Side-chain changes in a nanobody against a UPF0102 protein

Target, the Emticicia UPF0102 protein D0T08_13225, or possibly one domain of it: MAQHNETGNKAEEIAADFLIKKGYTILTRNYVFGKGEIDIIAKKDNWLIFVEVRARTEVIYGFPEQTISKAKASLIMKTAENYVYQKDWRGKIRFDIIAIIVGKNFEIRHFEDVFF

Starting nanobody: QVQLQESGGGLVQAGGSLRLSCVASGRSSFPDAGVWFRQAPGKERKFVAAIVSSITLYAESVKGRFTISRDNAKNTVHLQMNSLKPEDTAVYYCHSRDLEEDKQYWGKGTQVTVSS

The predicted pose of the binder on its target:
């Protein structure tokens, strides 16, 4: 329970490596603005991708946005808007979730284009 | 078709060491994630360790005693097990996951018995 912060840090490393292998460029990790934080900011083609990384011991059912509160989603979106403004980004943006699941087997699931 | 074969199990006294190997055949390279699970008699299969590229994860019960590693030239993932305890007695299963195709593979297992 309280002893899993190292697992969370490792999960972010795994997610970043996973994205790189899928052709993404990692721009920033752990971007903070106000009370909001984005785990990974990546780029692919004309897309800027804001990624939330989750480490879990159970299978995620349904669409990933069902596991993130509206308050957290709002903070993520405001933090992303700040990054877009600071970088003068004019392309498309996307919000993704990457889940590292360690249960009865090992899975990495990439949920693209959430929060619409 | 990928097949995983474990080796290196056996009987060892407490405090001893064993090195497990998992060789992948049917591919030119080991799949993206190499994972060890173990199952003690009458228990659920439990996570032991994973390596994804160069990033390693360990179950809390084996941290500091077990080391997972990868040898891509030999299509092999290893589990070095030191300071073995009777509670480490289990069938150890090699598990692997191809992250691009999201396909998973399991070996048949190798028995590790640690005597008092």
């Amino acid at each position: 329970m309280a002893q899993h912060n190292e697992t969370g840090n490792k999960a972010e490393e795994i997610a970043a490596d996973f994205l790189i292998k899928k052709g993404y460029t990692i721009l920033t990790r752990n971007y903070v603005f106000g009370k909001g934080e984005i785990d990974i900011i990546a780029k692919k083609d004309n897309w800027l991708i804001f990624v939330e990384v989750r480490a879990r011991t159970e299978v995620i059912y349904g669409f990933p946005e069902q596991t993130i509160s509206k308050a957290k989603a709002s903070l993520i979106m405001k933090t992303a808007e700040n990054y877009v403004y600071q970088k003068d980004w004019r392309g498309k943006i996307r919000f993704d979730i990457i889940a590292i699941i360690v249960g009865k087997n090992f899975e990495i699931r990439h949920f693209e284009d959430v929060f619409f | 078709q990928v097949q995983l074969q474990e080796s290196g199990g056996g009987l060892v006294q407490a405090g001893g060491s064993l090195r497990l190997s998992c060789v992948a055949s049917g591919r030119s390279s080991f799949p993206d994630a190499g994972v060890w699970f173990r199952q003690a008699p009458g228990k659920e299969r439990k996570f032991v360790a994973a390596i994804v590229s160069s990033i390693t994860l360990y179950a809390e019960s084996v941290k500091g005693r077990f080391t997972i590693s990868r040898d891509n030239a030999k299509n092999t993932v290893h589990l070095q097990m030191n300071s073995l305890k009777p509670e480490d007695t289990a069938v150890y299963y090699c598990h692997s996951r191809d992250l691009e195709e999201d396909k998973q593979y399991w070996g048949k297992g190798t028995q590790v018995t640690v005597s008092s």

The site combined a helical surface, from target Lys10 to Lys22, with two strands and a loop spanning Val102 to Ile108. The nanobody's CDR2 lay along the helical part, while residues from all three CDRs gathered around target Phe106. Numbering runs sequentially along each chain, not by an antibody scheme. All structures and binding outcomes here were predicted by computer, not measured.

Once A50R+I55L+H95F was made, the predicted interaction with the target was undermined. The nanobody moved to a different pose. Its positions 50 and 95 left target Phe106, with Arg50 pairing with target Asp113 and Phe95 resting on target Phe116, while Leu55 lay around target Ala80 to Val84. The starting sequence remained the working design.

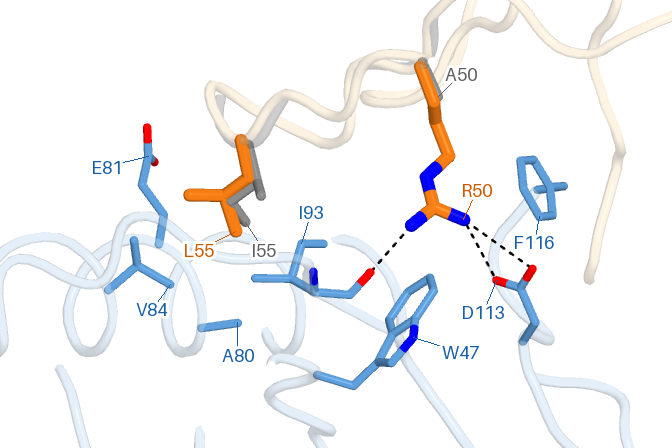
I55L and A50R near target Val84, Ile93 and Asp113, with the old binder laid onto the new pose (old side chains gray, new ones orange, target residues blue). These views use one predicted model apiece and draw its polar contacts as dashes; the text goes by what most predictions agree on, which may be fewer bonds.

Per the model, I55V probably left recognition of the target intact. Valine in this CDR2 position touched target Lys10, Glu13 and Ile14 just as isoleucine had, suggesting that the extra carbon was dispensable. The change was not kept.

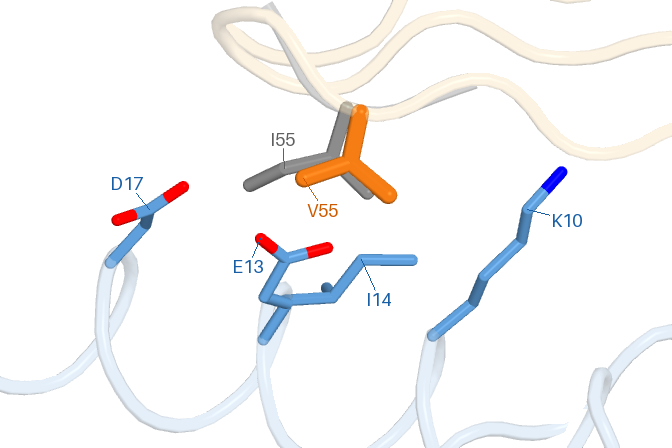
I55V beside target Lys10, Glu13 and Ile14.

The mutant S53E+H95W+Q104T was predicted to be a much weaker binder. It had no reliable pose, so explanations are guesses. Binder Ser53 had hydrogen-bonded to target Asp17 and Lys21, and glutamate may have been repelled by the aspartate. In CDR3, His95 had bonded to the backbone of target Phe106, and Gln104 to target Asn105.

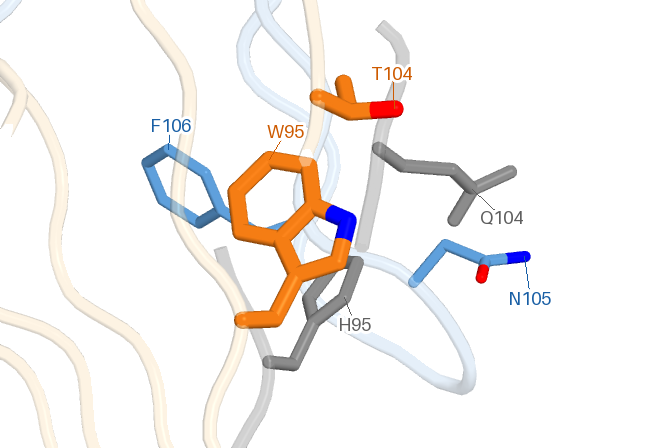
H95W and Q104T near target Asn105 and Phe106.

In silico, A33N raised affinity for the target. Asparagine in CDR1 lay against target Phe106, as alanine had. The new contacts arose in CDR3, where Arg97 hydrogen-bonded to target Asn105 and Gln104 packed against it, so the benefit may have been indirect. This became the working design.

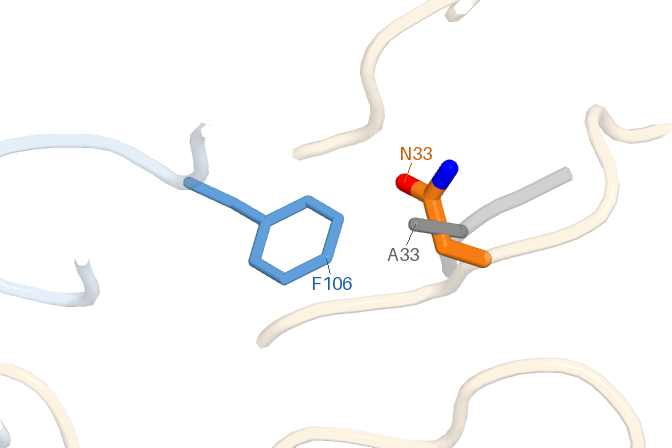
A33N beside target Phe106.

With S53R+L57Y+Q104E, the modelled interaction was severely undermined. No dependable pose emerged. Binder Leu57 had rested on target Thr7 and Lys10, where tyrosine may have been too bulky, but the charges added at 53 and 104 could also have been responsible.

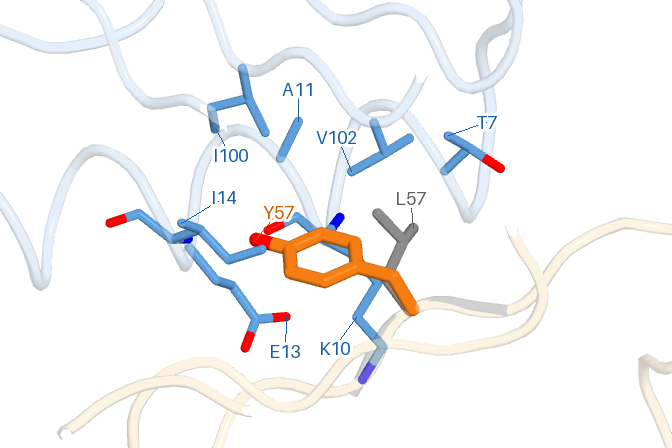
L57Y near target Thr7, Lys10 and Ile14, with the mutant laid onto the earlier design's pose.

According to the model, V35I+I55S probably impaired recognition greatly. The complex could not be placed with confidence. Isoleucine at binder position 35 may have crowded target Phe106, while serine at 55 offered little surface to cover the target helix from Lys10 to Asp17.

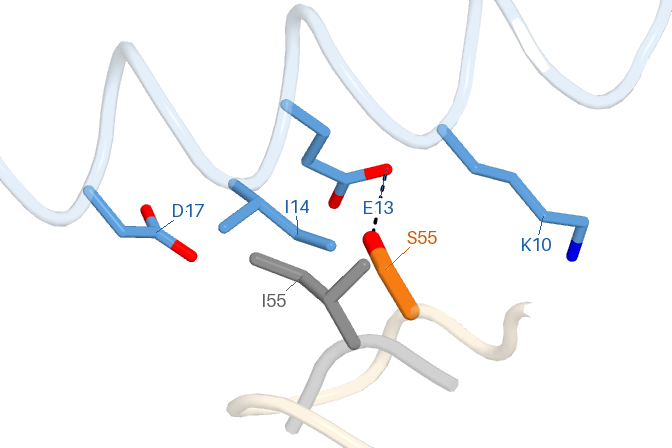
I55S beside target Lys10, Glu13, Ile14 and Asp17.

As a variant of the working design, N33G+L57W was expected to bind far more weakly. Its pose was also uncertain. Glycine removed a binder side chain from target Phe106, and tryptophan put a large ring where leucine had met target Thr7 and Lys10.

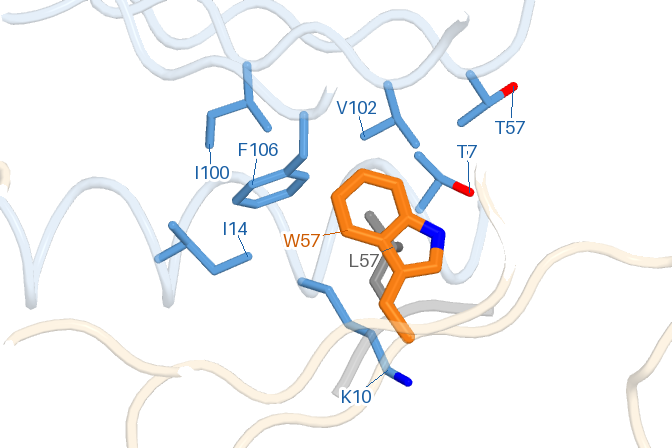
L57W near target Thr7, Lys10 and Ile14.

N33A+I55T+L99F raised the computed affinity. Binder position 33 returned to alanine, still against target Phe106, and the two recent contacts with target Asn105 disappeared. Thr55, branched like isoleucine, kept the packing on target Lys10, Glu13 and Ile14 and added a hydrogen bond to Glu13. In CDR3, Phe99 covered target Phe18 and Ile108 as leucine had, but also reached Lys21 and made a backbone hydrogen bond to Lys22. Either could explain the gain, and all three changes entered the working design.

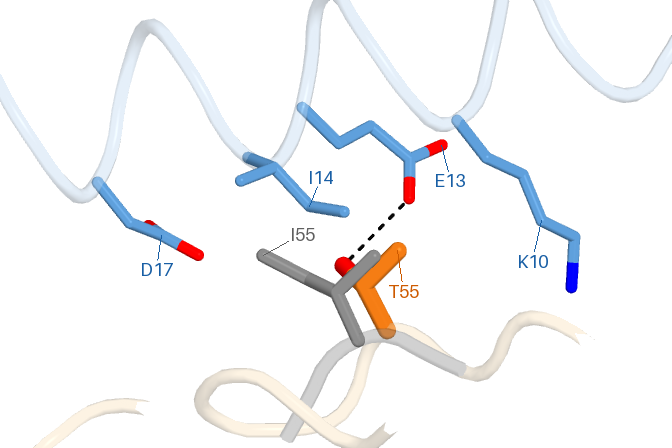
I55T beside target Lys10, Glu13 and Ile14.

Once T56I+F99D was introduced, the predicted interaction was greatly weakened. Binder Asp99 formed a salt bridge with target Lys21 and still touched Phe18, but lost Ile108 and the bond to Lys22. Ile56 kept a backbone hydrogen bond to target Lys10 but lacked threonine's hydroxyl for the second bond. The new charge pair apparently could not repay these losses.

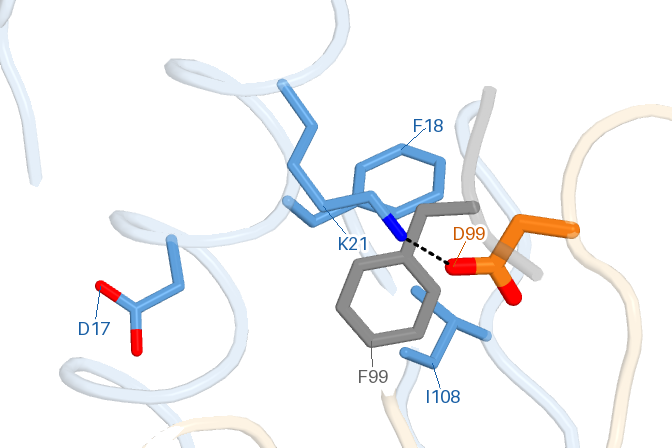
F99D among target Phe18, Lys21 and Ile108.

Per the model, S54T probably made no real difference to recognition. Neither residue at this CDR2 position held a steady contact with the target, and serine stayed.

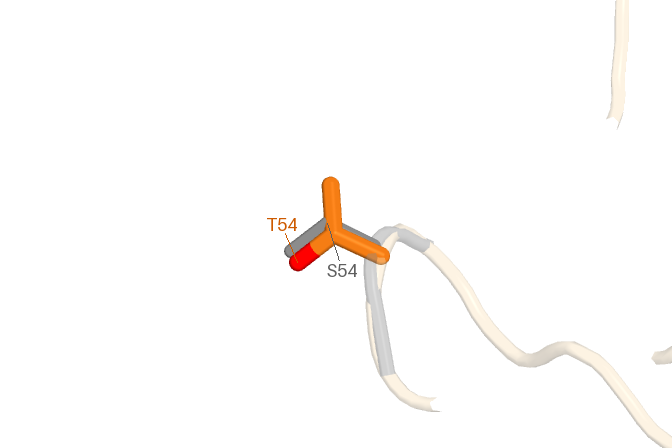
S54T, with no target residue close enough to be drawn.

The mutant A33I+L57S+R97K was a far weaker binder in the prediction. No trustworthy pose was found. It enlarged a binder side chain facing target Phe106, shrank the leucine covering target Lys10 and Ile14, and replaced the arginine bonded to the Phe106 backbone. Their effects could not be separated.

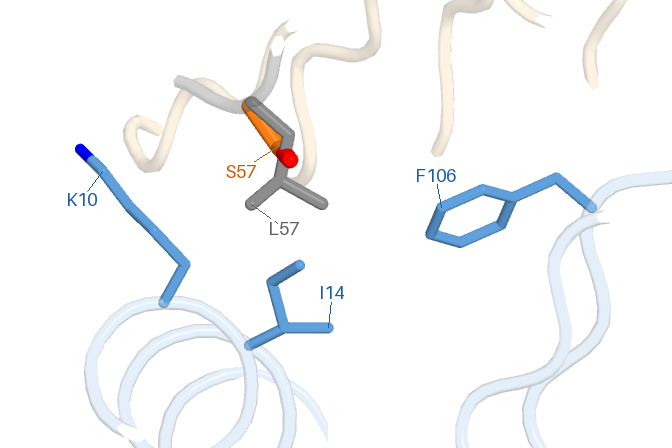
L57S near target Lys10 and Ile14.

In silico, S53K left affinity about the same. Binder Ser53 had by now only grazed target Asp17, whereas lysine packed against it, though without a salt bridge. Binder Phe47 gained a backbone hydrogen bond with target Gly103, and binder Asp102 a salt bridge with target Lys22, but contacts with target Asp17 and Glu107 were lost from binder Val52 and Arg97. The trade seemed even, and the change was set aside.

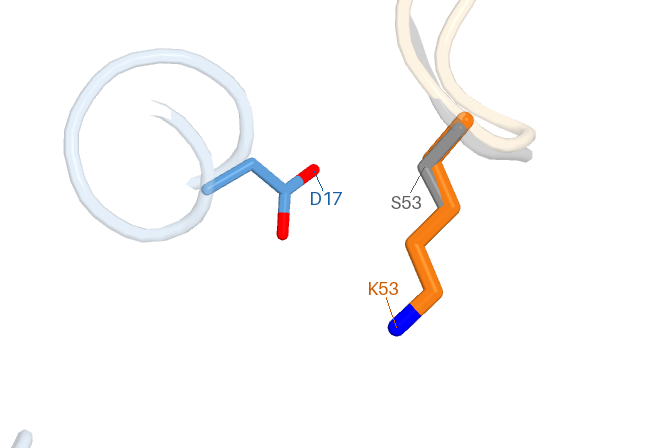
S53K beside target Asp17.

With D32E+T56V+E100N in place, the computed interaction was badly undermined. In CDR1, the longer Glu32 still touched target Lys21 but lost aspartate's salt bridge. Binder Val56 lost both hydrogen bonds to target Lys10, while position 100 stayed at the fringe of the site. The missing polar bonds were the likeliest cause.

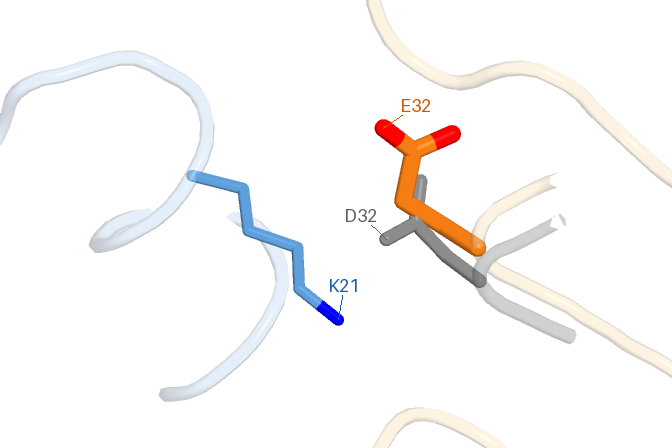
D32E beside target Lys21.

The model indicated that S53K+R97I probably enhanced recognition. Binder Lys53 again met target Asp17, with the same gains at target Gly103 and Lys22. Ile97 gave up arginine's hydrogen bond and its contact with target Glu107 but stayed on target Phe106, which binder Phe47 now joined as Ala33 left. Since S53K alone had been neutral, R97I probably made the difference, perhaps with help from the lysine. A compact hydrocarbon may suit that ring better than a long, charged chain. Both changes were carried forward.

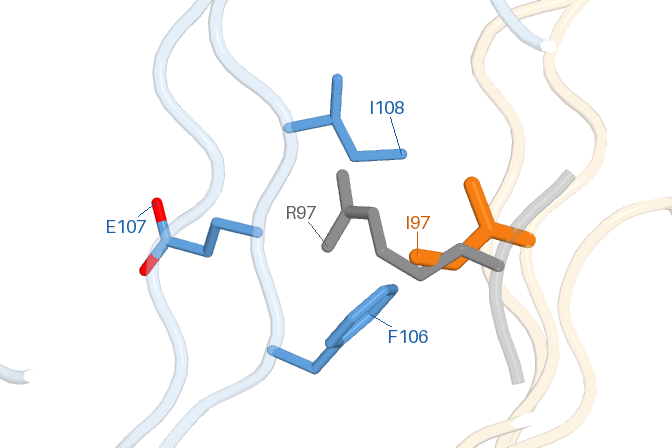
R97I near target Phe106, Glu107 and Ile108.

As a variant of this working design, V52K+T55S+I97L was predicted to bind far less well. It yielded no convincing pose. Lysine put a charge where binder Val52 had covered hydrophobic target Ile14, serine removed a methyl group from the same helical face, and leucine reshaped the contact with target Phe106.

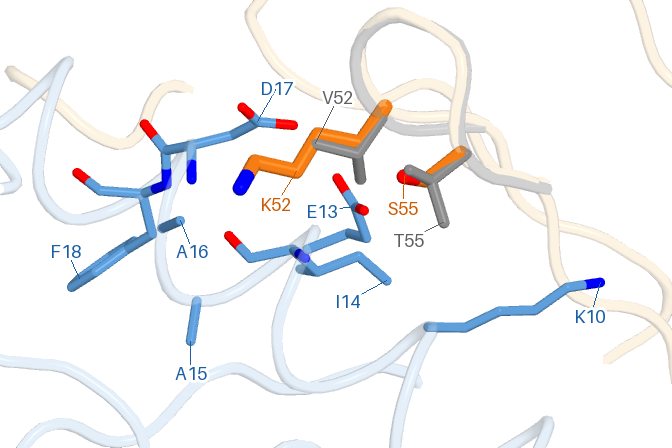
V52K and T55S near target Lys10, Glu13 and Ile14, with the mutant laid onto the earlier design's pose.

In silico, F99W lowered affinity. Tryptophan kept all of the binder phenylalanine's contacts, with target Asp17, Phe18, Lys21, Lys22 and Ile108, so these did not explain the drop. The larger ring may simply have fitted less comfortably.

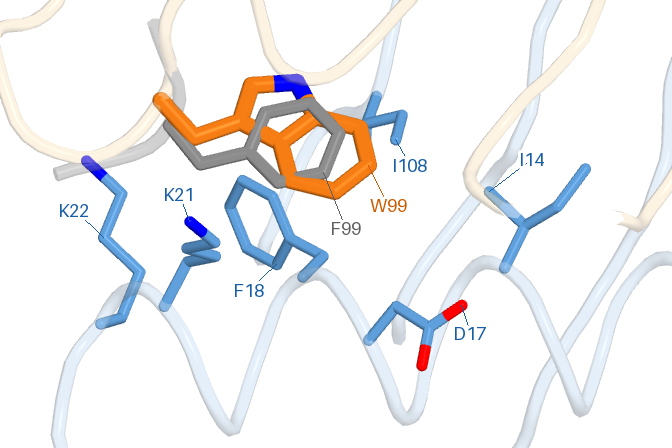
F99W among target Asp17, Phe18, Lys21 and Ile108.

Once T55I+F99E was made, the modelled interaction was sharply weakened. Binder Ile55 touched the same three helix residues as threonine, but Glu99 retained only target Phe18, and binder Asp32 lost its packing on target Lys21. Isoleucine had served at 55 before, so suspicion fell mainly on the acid, placed by a hydrophobic patch and near target Asp17.

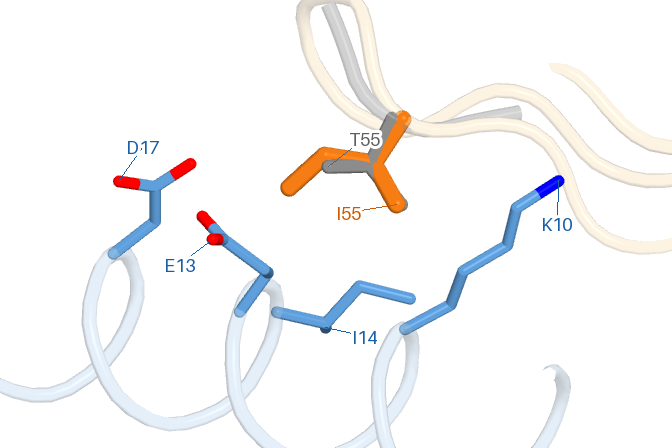
T55I beside target Lys10, Glu13 and Ile14.

Per the model, D32Y+K53P+F99L probably impaired recognition severely. Binder Tyr32 reached target Asp17, Lys21 and Ile108 and bonded to the Phe18 backbone, but forfeited the salt bridge. Leu99 kept only target Phe18 and Lys21, and Pro53 hardly met target Asp17. Binder residues 52, 55 and 57 all lost target Ile14, perhaps because proline distorted CDR2.

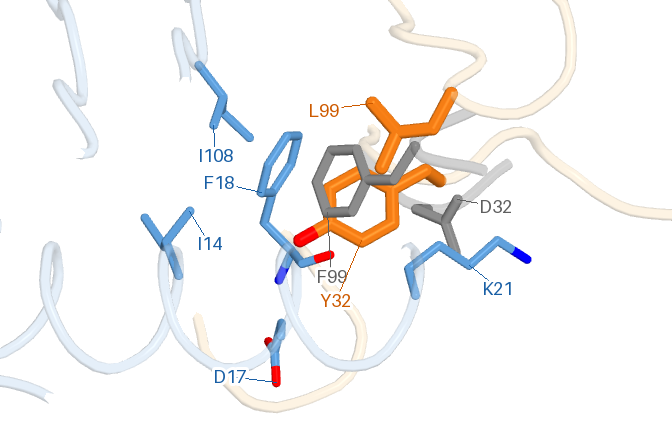
F99L and D32Y near target Phe18, Lys21 and Ile108.

The best design overall carried S53K+I55T+R97I+L99F. It had a confidently modelled interface and was predicted to bind far better than the starting nanobody.

Final sequence: QVQLQESGGGLVQAGGSLRLSCVASGRSSFPDAGVWFRQAPGKERKFVAAIVKSTTLYAESVKGRFTISRDNAKNTVHLQMNSLKPEDTAVYYCHSIDFEEDKQYWGKGTQVTVSS

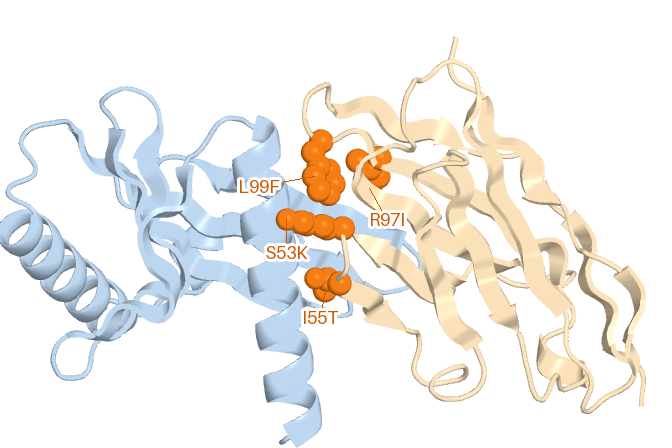
The final complex, with the target pale blue, the binder pale orange and the side chains that differ from the start as orange spheres.

The predictions favor a binder that covers three hydrophobic areas of this target. Target Phe106 was surrounded by binder Val35, Phe37, Phe47, Ala50 and Ile97, with isoleucine preferred to arginine at 97. Target Phe18 and Ile108 were best served by phenylalanine at binder position 99, where tryptophan did worse even as a single change. The helical face at target Lys10, Glu13 and Ile14 took medium-sized side chains: binder Val52, Leu57 and a beta-branched residue at 55, threonine in the best design.

Around these areas, the predictions favor polar partners for the target's lysines: binder Asp32 for Lys21, Asp102 for Lys22, Glu44 for Lys104 and Thr56 for Lys10. Binder position 53 accepted serine or lysine, and 54 serine or threonine. The predictions argue against acids at 99, serine at 55, aromatic rings or serine at 57, and replacing Asp32, Thr56 or His95, although each of these was tried only alongside other changes.